Binder design against a Paenibacillaceae DNA topology modulation protein

Target, the DNA topology modulation protein: MKRVILVGCPGSGKSTLAKRLGEMTGLPVIHLDSLYWKPGWVASEPAEWRGTLAQLLERDEWLLDGNYTSTFEQRLKRADTVIMFDFPRWLCLYRVLKRVYLYRKQVRSDMAQGCPERLDWAFLKWVWSFRKRSRPLLLDKLENARSTHRVILFRKPQEVEAFLRDIES

Starting design, a 66-residue minibinder: QSDEEYMEAFFKAMEEAEKNDEFYDDDDDDEVEATYTDGNNTYHFFLSDDGNVLELIARFLELLNQ

Computed backbone of the complex, before any changes:
Amino acid sequence: MKRVILVGCPGSGKSTLAKRLGEMTGLPVIHLDSLYWKPGWVASEPAEWRGTLAQLLERDEWLLDGNYTSTFEQRLKRADTVIMFDFPRWLCLYRVLKRVYLYRKQVRSDMAQGCPERLDWAFLKWVWSFRKRSRPLLLDKLENARSTHRVILFRKPQEVEAFLRDIES
Amino acid sequence: QSDEEYMEAFFKAMEEAEKNDEFYDDDDDDEVEATYTDGNNTYHFFLSDDGNVLELIARFLELLNQ
Repeated sequence: MKRVILVGCPGSGKSTLAKRLGEMTGLPVIHLDSLYWKPGWVASEPAEWRGTLAQLLERDEWLLDGNYTSTFEQRLKRADTVIMFDFPRWLCLYRVLKRVYLYRKQVRSDMAQGCPERLDWAFLKWVWSFRKRSRPLLLDKLENARSTHRVILFRKPQEVEAFLRDIES
Repeated sequence: QSDEEYMEAFFKAMEEAEKNDEFYDDDDDDEVEATYTDGNNTYHFFLSDDGNVLELIARFLELLNQ
């Protein structure tokens, strides 16, 4: 496992797994949101984005965290492993809302160290829409990739914990 | 009941549903039915694609803007 794609519903714990996997394996972790969004939530131009991604994919080792389905085939050509979080959307939405609620007062007092998580209708609609817009396309692509790639699909949080225990040992 | 009380009841109902593995037994489109009782009140949450999610999000965003 040297070149890993990580996709799934926002709020599923995908970024947390990416960080832990990077620590355990030594793989460089790149959160694609950090490359796509410029300061002030300005999206990269499509050609610039594809060029940045192409240069990154030339490396021998990486873990790329992010959906960005329009570039999935580009990433798949270089990847050896694909991991998808296929959690229920209500679980993902609940986890997002709970995190924001628990830390709501800290957000008001904290200095932003980057682009803080957006908490508006657009972001929450994006979380909710993943099941309809992204999931069917990703599942189809994952099924086609099983013959050439290691495909790991998590449907429950306990499956993630079991996977991590297997790697640690 | 206030938006804060509603959201706290929602979070507790969903926490119990996750602990009891109730999110994962449904073959349907991520529908969840959950209840929470705080001794005097019973809250029922029927979560689906219908207007329930819109009301939940609206209440949550109102709470954050207070």

All structures and binding effects here are predicted by computation, and none is measured.

1. What does D49Y + V53D + L64V do to the starting design, our first reference? Binder loop residue D49 has no stable contact, while in helix 2, V53 touches target W90 and W128, and L64 target V100 and R104. Result: it ranks worse. Y49 reaches target R89 and W128, and V64 adds Y101, but D53 disengages. Putting a charge beside two tryptophans may be the cost.

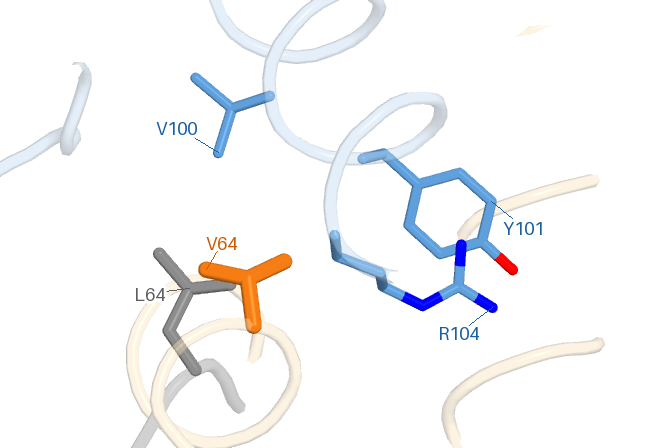
L64V near target V100, R104 and Y101, with the old side chain gray, the new orange and target residues blue. Each close-up shows one of several predicted models, with close polar atoms joined by dashes; the text follows the consensus of the predictions, so the two can differ.

2. How does F11E + F60M + L63I fare? In helix 1, F11 lies against target Y94, L97, K98 and Y101; in helix 2, F60 meets L97, V100 and Y101, and L63 meets Y101. Result: predicted affinity decreases sharply, and no reliable complex emerges. Removing both rings and adding a charge probably disrupts this hydrophobic cluster.

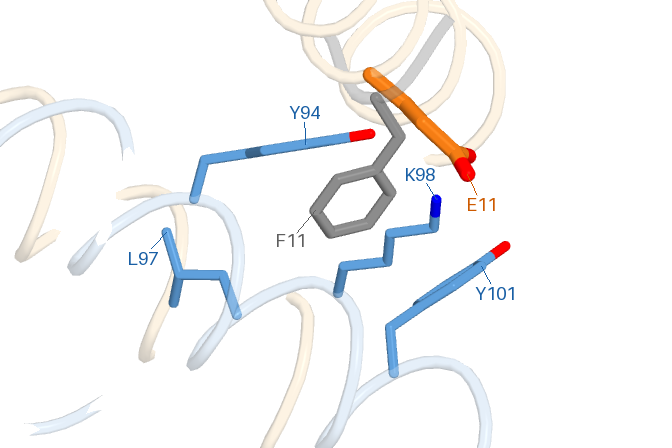
F11E with target Y94, L97, K98 and Y101.

3. What about E15V + D49F + I57V? E15 in helix 1 grazes target Y94, D49 is free, and I57 in helix 2 contacts target W121 and L124. Result: it ranks about level. F49 covers target R89, W90, L93 and V127, V57 keeps its partners, and V15 stays marginal. Losses elsewhere, including a hydrogen bond to target W90, may offset the added packing.

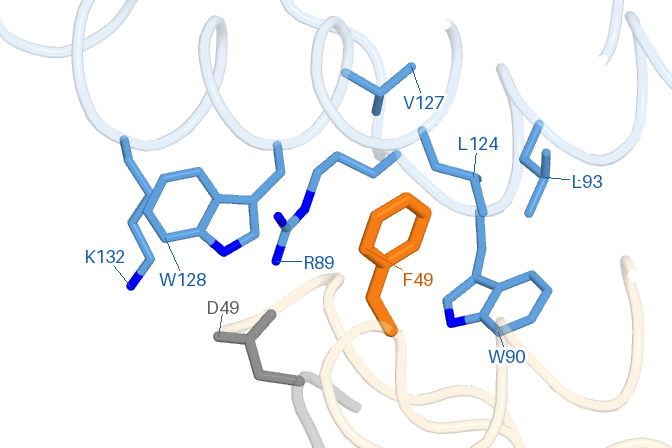
D49F among target R89, W90, L93 and V127.

4. Where does E8Y + L47V + L63F land? E8 in helix 1 hydrogen-bonds to target Y101, which L63 also touches; L47 in strand 2 rests on target W90 and bonds to it through the backbone. Result: it scores below the reference. F63 adds target R104, but Y8 detaches, and binder positions 47 and 30 lose backbone bonds to W90, a plausible cause.

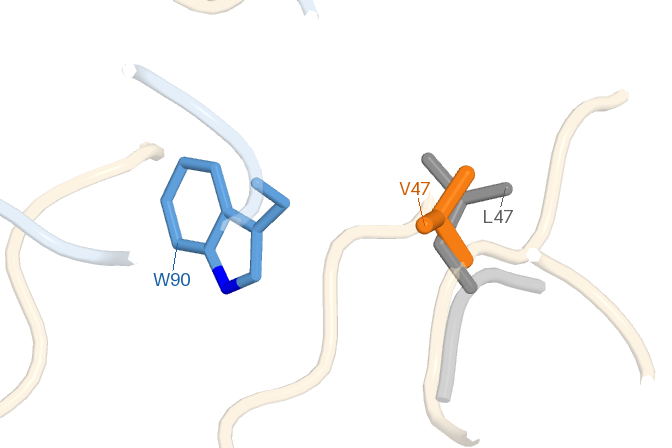
L47V beside target W90.

5. Does D29Y matter, at a loop position without lasting target contact? Result: predicted affinity increases, and this becomes the reference. Y29 has no lasting contact either, but binder D25 and D26 now engage target R131. The effect seems indirect, perhaps a rearrangement of this very acidic loop.

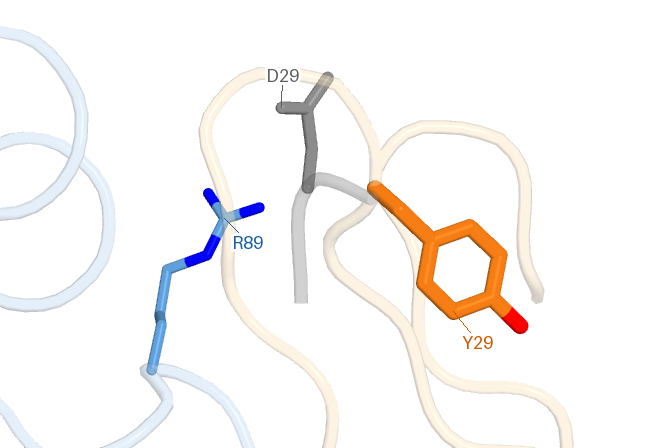
D29Y near target R89.

6. What follows from D21G + I57M? Loop residue D21 forms a salt bridge with target K156, and I57 touches target L93, L97, W121 and L124. Result: the candidate ranks worse. M57 trades target L97 for W128, while G21 touches nothing and binder D25 loses its contacts. Glycine may loosen the loop, though neither swap is isolated.

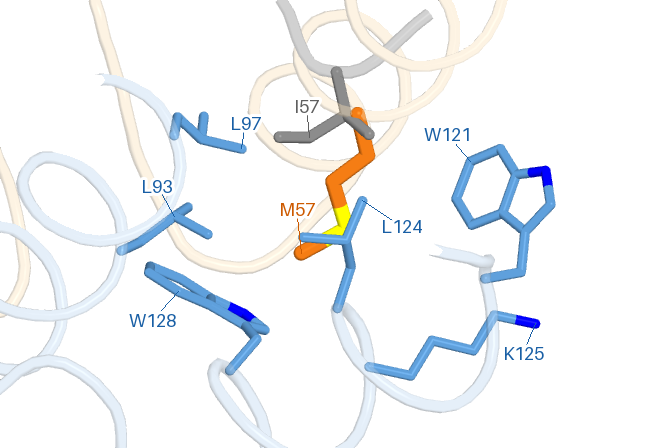
I57M with target L93, L97, W121, L124 and W128.

7. How does F11L + D25E + D30S compare? F11 sits on target Y94, L97, K98 and Y101; in the loop, D25 pairs with target R131, and D30 with R89 and R131. Result: predicted affinity is essentially unchanged. L11 keeps all but L97, and E25 takes over both salt bridges that S30 cannot make. One acid apparently substitutes for another.

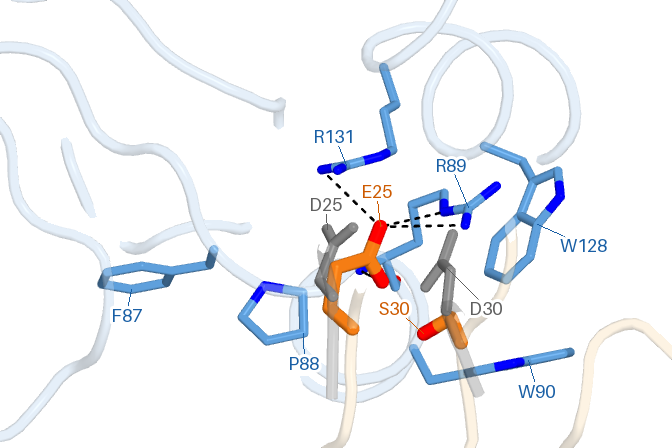
D25E and D30S near target P88, R89, W90 and R131.

8. And F11G + E15A + D26N? F11 occupies its cluster around target Y94, which E15 only brushes, and the backbone of loop residue D26 bonds to target R131. Result: it scores far below the reference, without a dependable binding mode. Glycine is the likeliest cause, since it removes the packing that leucine largely preserves and destabilizes helices.

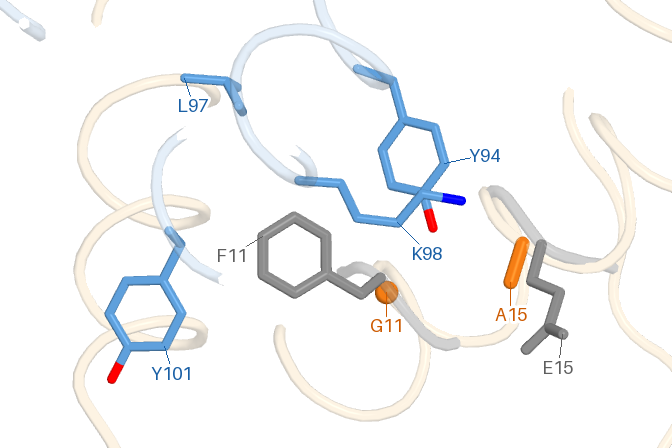
F11G and E15A facing target Y94, L97, K98 and Y101.

9. What happens with L61E, where the helix 2 leucine contacts target L119 and W121? Result: the ranking hardly moves. E61 only skims target L119 and D120, suggesting that this leucine's packing is dispensable.

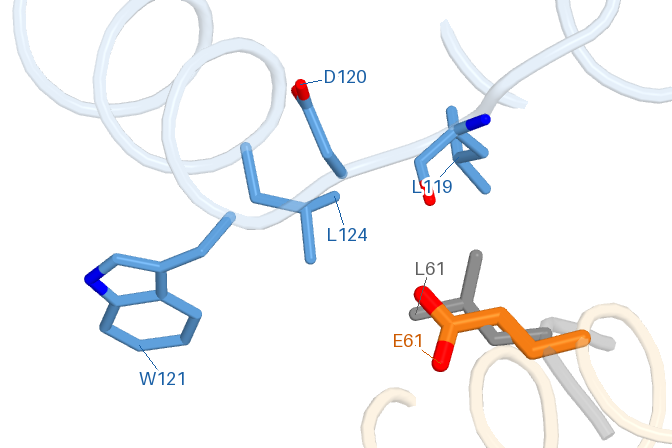
L61E near target L119, D120 and W121.

10. What is the effect of V32P, given that V32 in strand 1 just brushes target W90? Result: predicted affinity decreases greatly. P32 makes no stable contact, and binder D30 loses its hydrogen bonds to target W90 and its salt bridge to R131. Proline restricts the backbone and lacks an amide hydrogen, so it probably distorts the strand and adjoining loop.

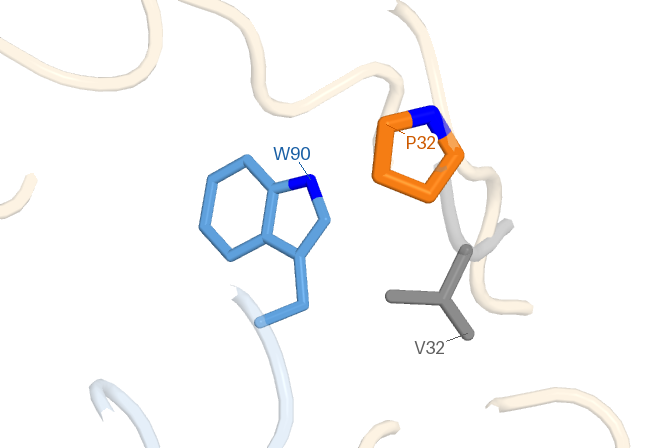
V32P beside target W90.

11. How does L47M do, where L47 both touches target W90 and makes a backbone bond to it? Result: it ties, roughly, with the reference. M47 retains both interactions, as might be expected from a similarly sized hydrophobic side chain.

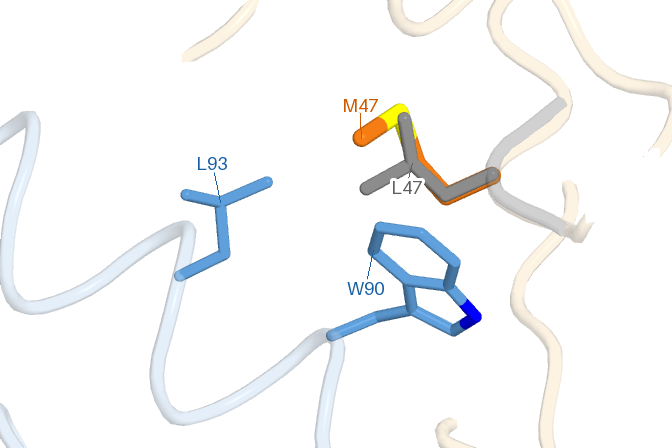
L47M with target W90 and L93.

12. What comes of F60S + L64Q? F60 contacts target L97, V100, Y101 and L119, and L64 shares V100 and L119. Result: it ranks far worse, and the complex cannot be placed confidently. Two polar replacements presumably leave this greasy patch poorly covered.

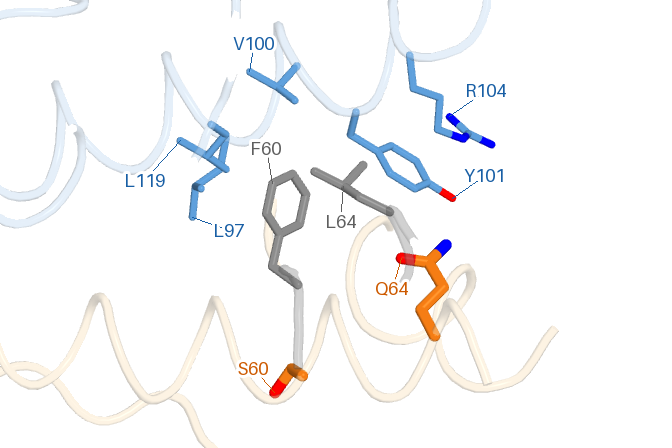
F60S and L64Q, overlaid on the reference pose, with target L97, V100, Y101 and L119.

13. Does D25I change things, when D25 touches target P88 and pairs with R131? Result: predicted affinity holds about steady. I25 lets go, while the backbone of binder D27 picks up target R131. The loop seems to have alternative ways to hold this arginine.

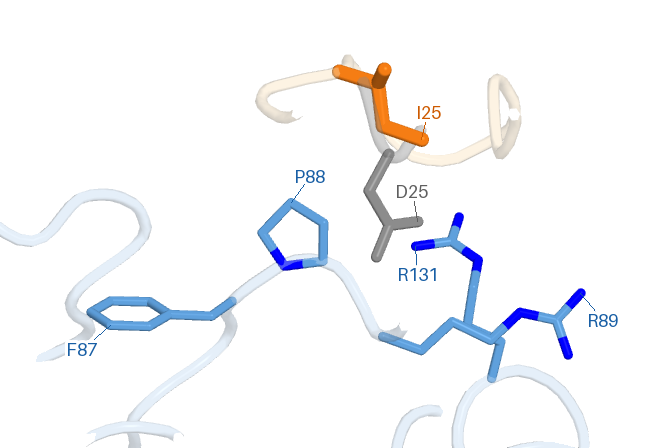
D25I near target P88 and R131.

14. Where does F23W + L56I rank? Loop residue F23 lies on target P88, W90 and L91, and L56 in helix 2 grazes target L97. Result: it scores above the reference and replaces it. W23 additionally reaches target K156, binder M14 and A17 settle against target W90, and I56 remains peripheral. The broader ring is a plausible explanation, although the swaps are not separated.

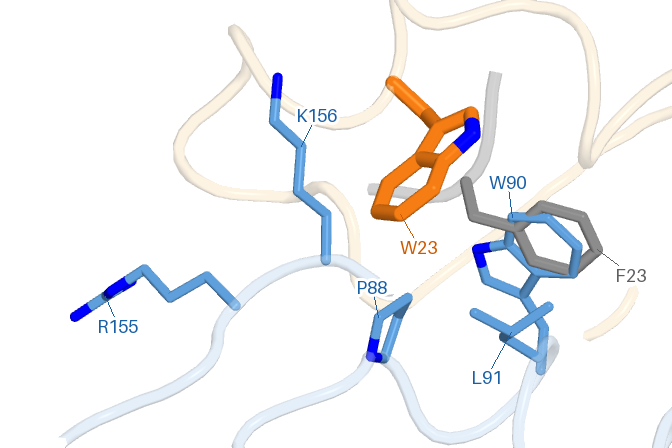
F23W, with the earlier binder overlaid on the new pose, among target P88, W90, L91 and K156.

15. What does D21I + L47M + I57M bring? D21 pairs with target K156, L47 touches target W90 and W128, and I57 touches target L93, W121 and L124. Result: it ranks better, and all three swaps carry forward. I21 meets target W90, M47 adds L93, M57 adds W128, and binder D25 inherits the K156 salt bridge. Fuller hydrophobic coverage may explain this, but it likely depends on context: L47M alone is neutral in candidate 11, and I57M with D21G ranks worse in candidate 6.

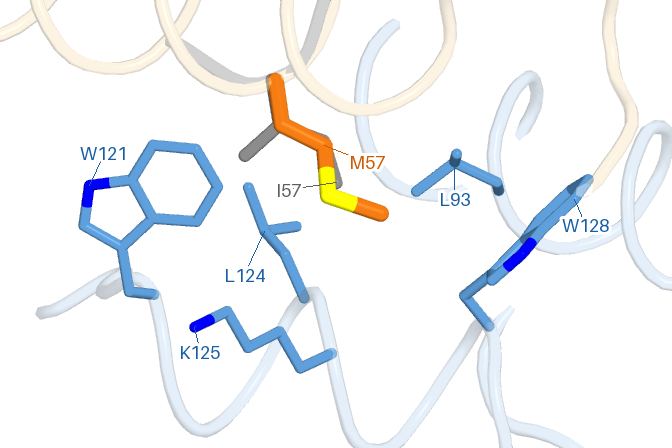
I57M among target L93, W121, L124 and W128.

16. How about E8I + D28N? E8 hydrogen-bonds to target Y101 and pairs with K105, while loop residue D28 is unengaged. Result: there is little change in rank. I8 merely grazes target Y101 and N28 stays free, so E8's polar contacts appear optional.

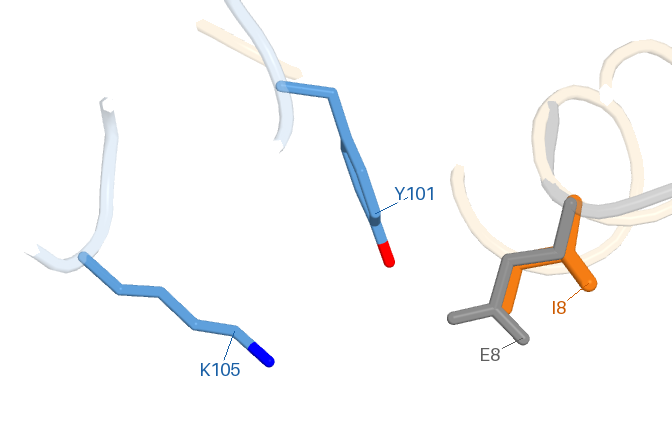
E8I near target Y101 and K105.

17. What does A58L + L64R do to helix 2, where A58 touches target W121, and L64 target V100, R104 and L119? Result: predicted affinity stays much the same. L58 keeps W121, and R64 keeps only V100. Position 64, near the binder's end, probably lies at a forgiving rim.

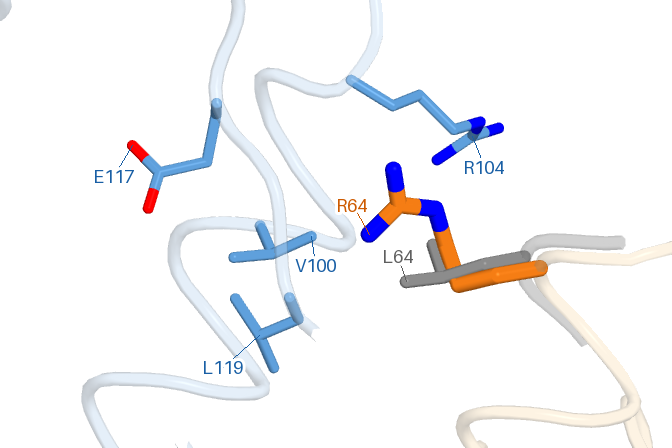
L64R with target V100, R104 and L119.

18. How does E18P + D30E + S48P turn out? E18 in helix 1 touches target L91 and pairs with R95, D30 pairs with target R89 and R131, and loop residue S48 brushes target R89 and W128. Result: it falls far below the reference, with no trustworthy docked structure. The prolines, especially the helical one, seem likelier causes than the conservative acid swap.

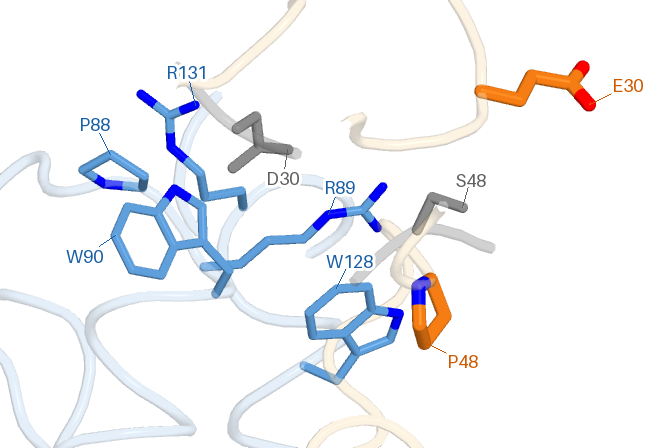
D30E and S48P, overlaid on the reference pose, near target R89, W128 and R131.

19. What happens with F60I, where the ring spans target L97, V100, Y101 and L119? Result: predicted affinity decreases. I60 retains only L97, and binder E4 and E8 lose their hydrogen bonds to target Y101. Hydrophobicity alone seems insufficient; the ring's reach may also hold that tyrosine in place.

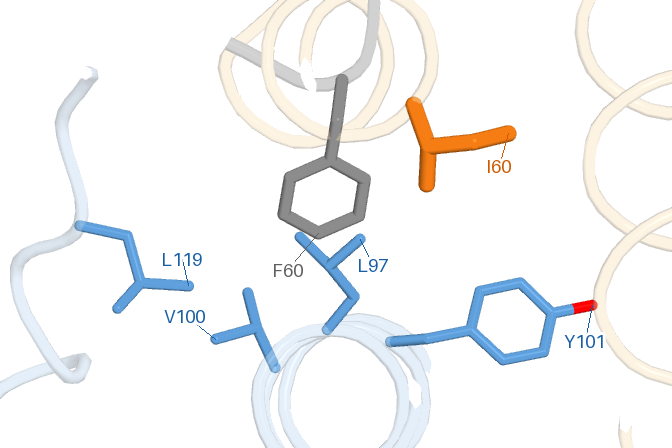
F60I with target L97, V100, Y101 and L119.

The best design is candidate 15, which carries D21I + F23W + D29Y + L47M + L56I + I57M. It ranks far above the start, with a confidently predicted interface.

Final sequence: QSDEEYMEAFFKAMEEAEKNIEWYDDDDYDEVEATYTDGNNTYHFFMSDDGNVLEIMARFLELLNQ

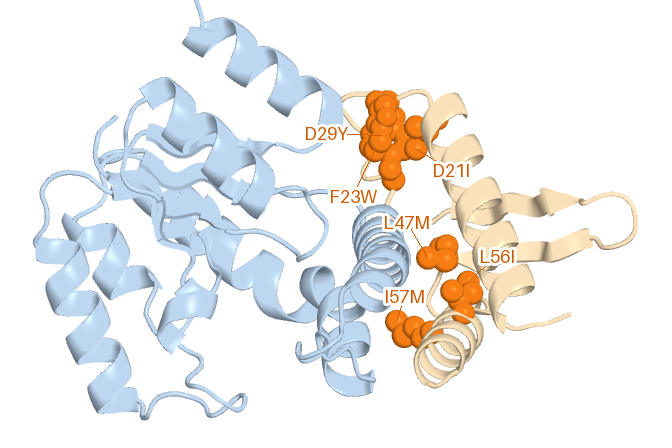
The final complex, with the target pale blue, the binder pale orange and side chains changed from the start as orange spheres.

The predictions favor broad hydrophobic coverage of this target. Its Y94, L97, V100 and Y101 surface suits phenylalanine at binder position 60 and a large nonpolar residue at 11. Around target W90, L93, W121 and W128, the favored binder combination is I21, M47, V53 and M57, with W23 reaching from target P88 to K156. Target R89 and R131 suit a nearby acid, supplied by binder D30, and the same loop does better with tyrosine than aspartate at 29.

Binder positions 8, 25, 61 and 64 appear more tolerant. The predictions argue against shrinking F60 and against proline at 32. Less certainly, because these swaps come in groups, they disfavor acids at 11 or 53, glycine at 11 or 21, and prolines at 18 and 48.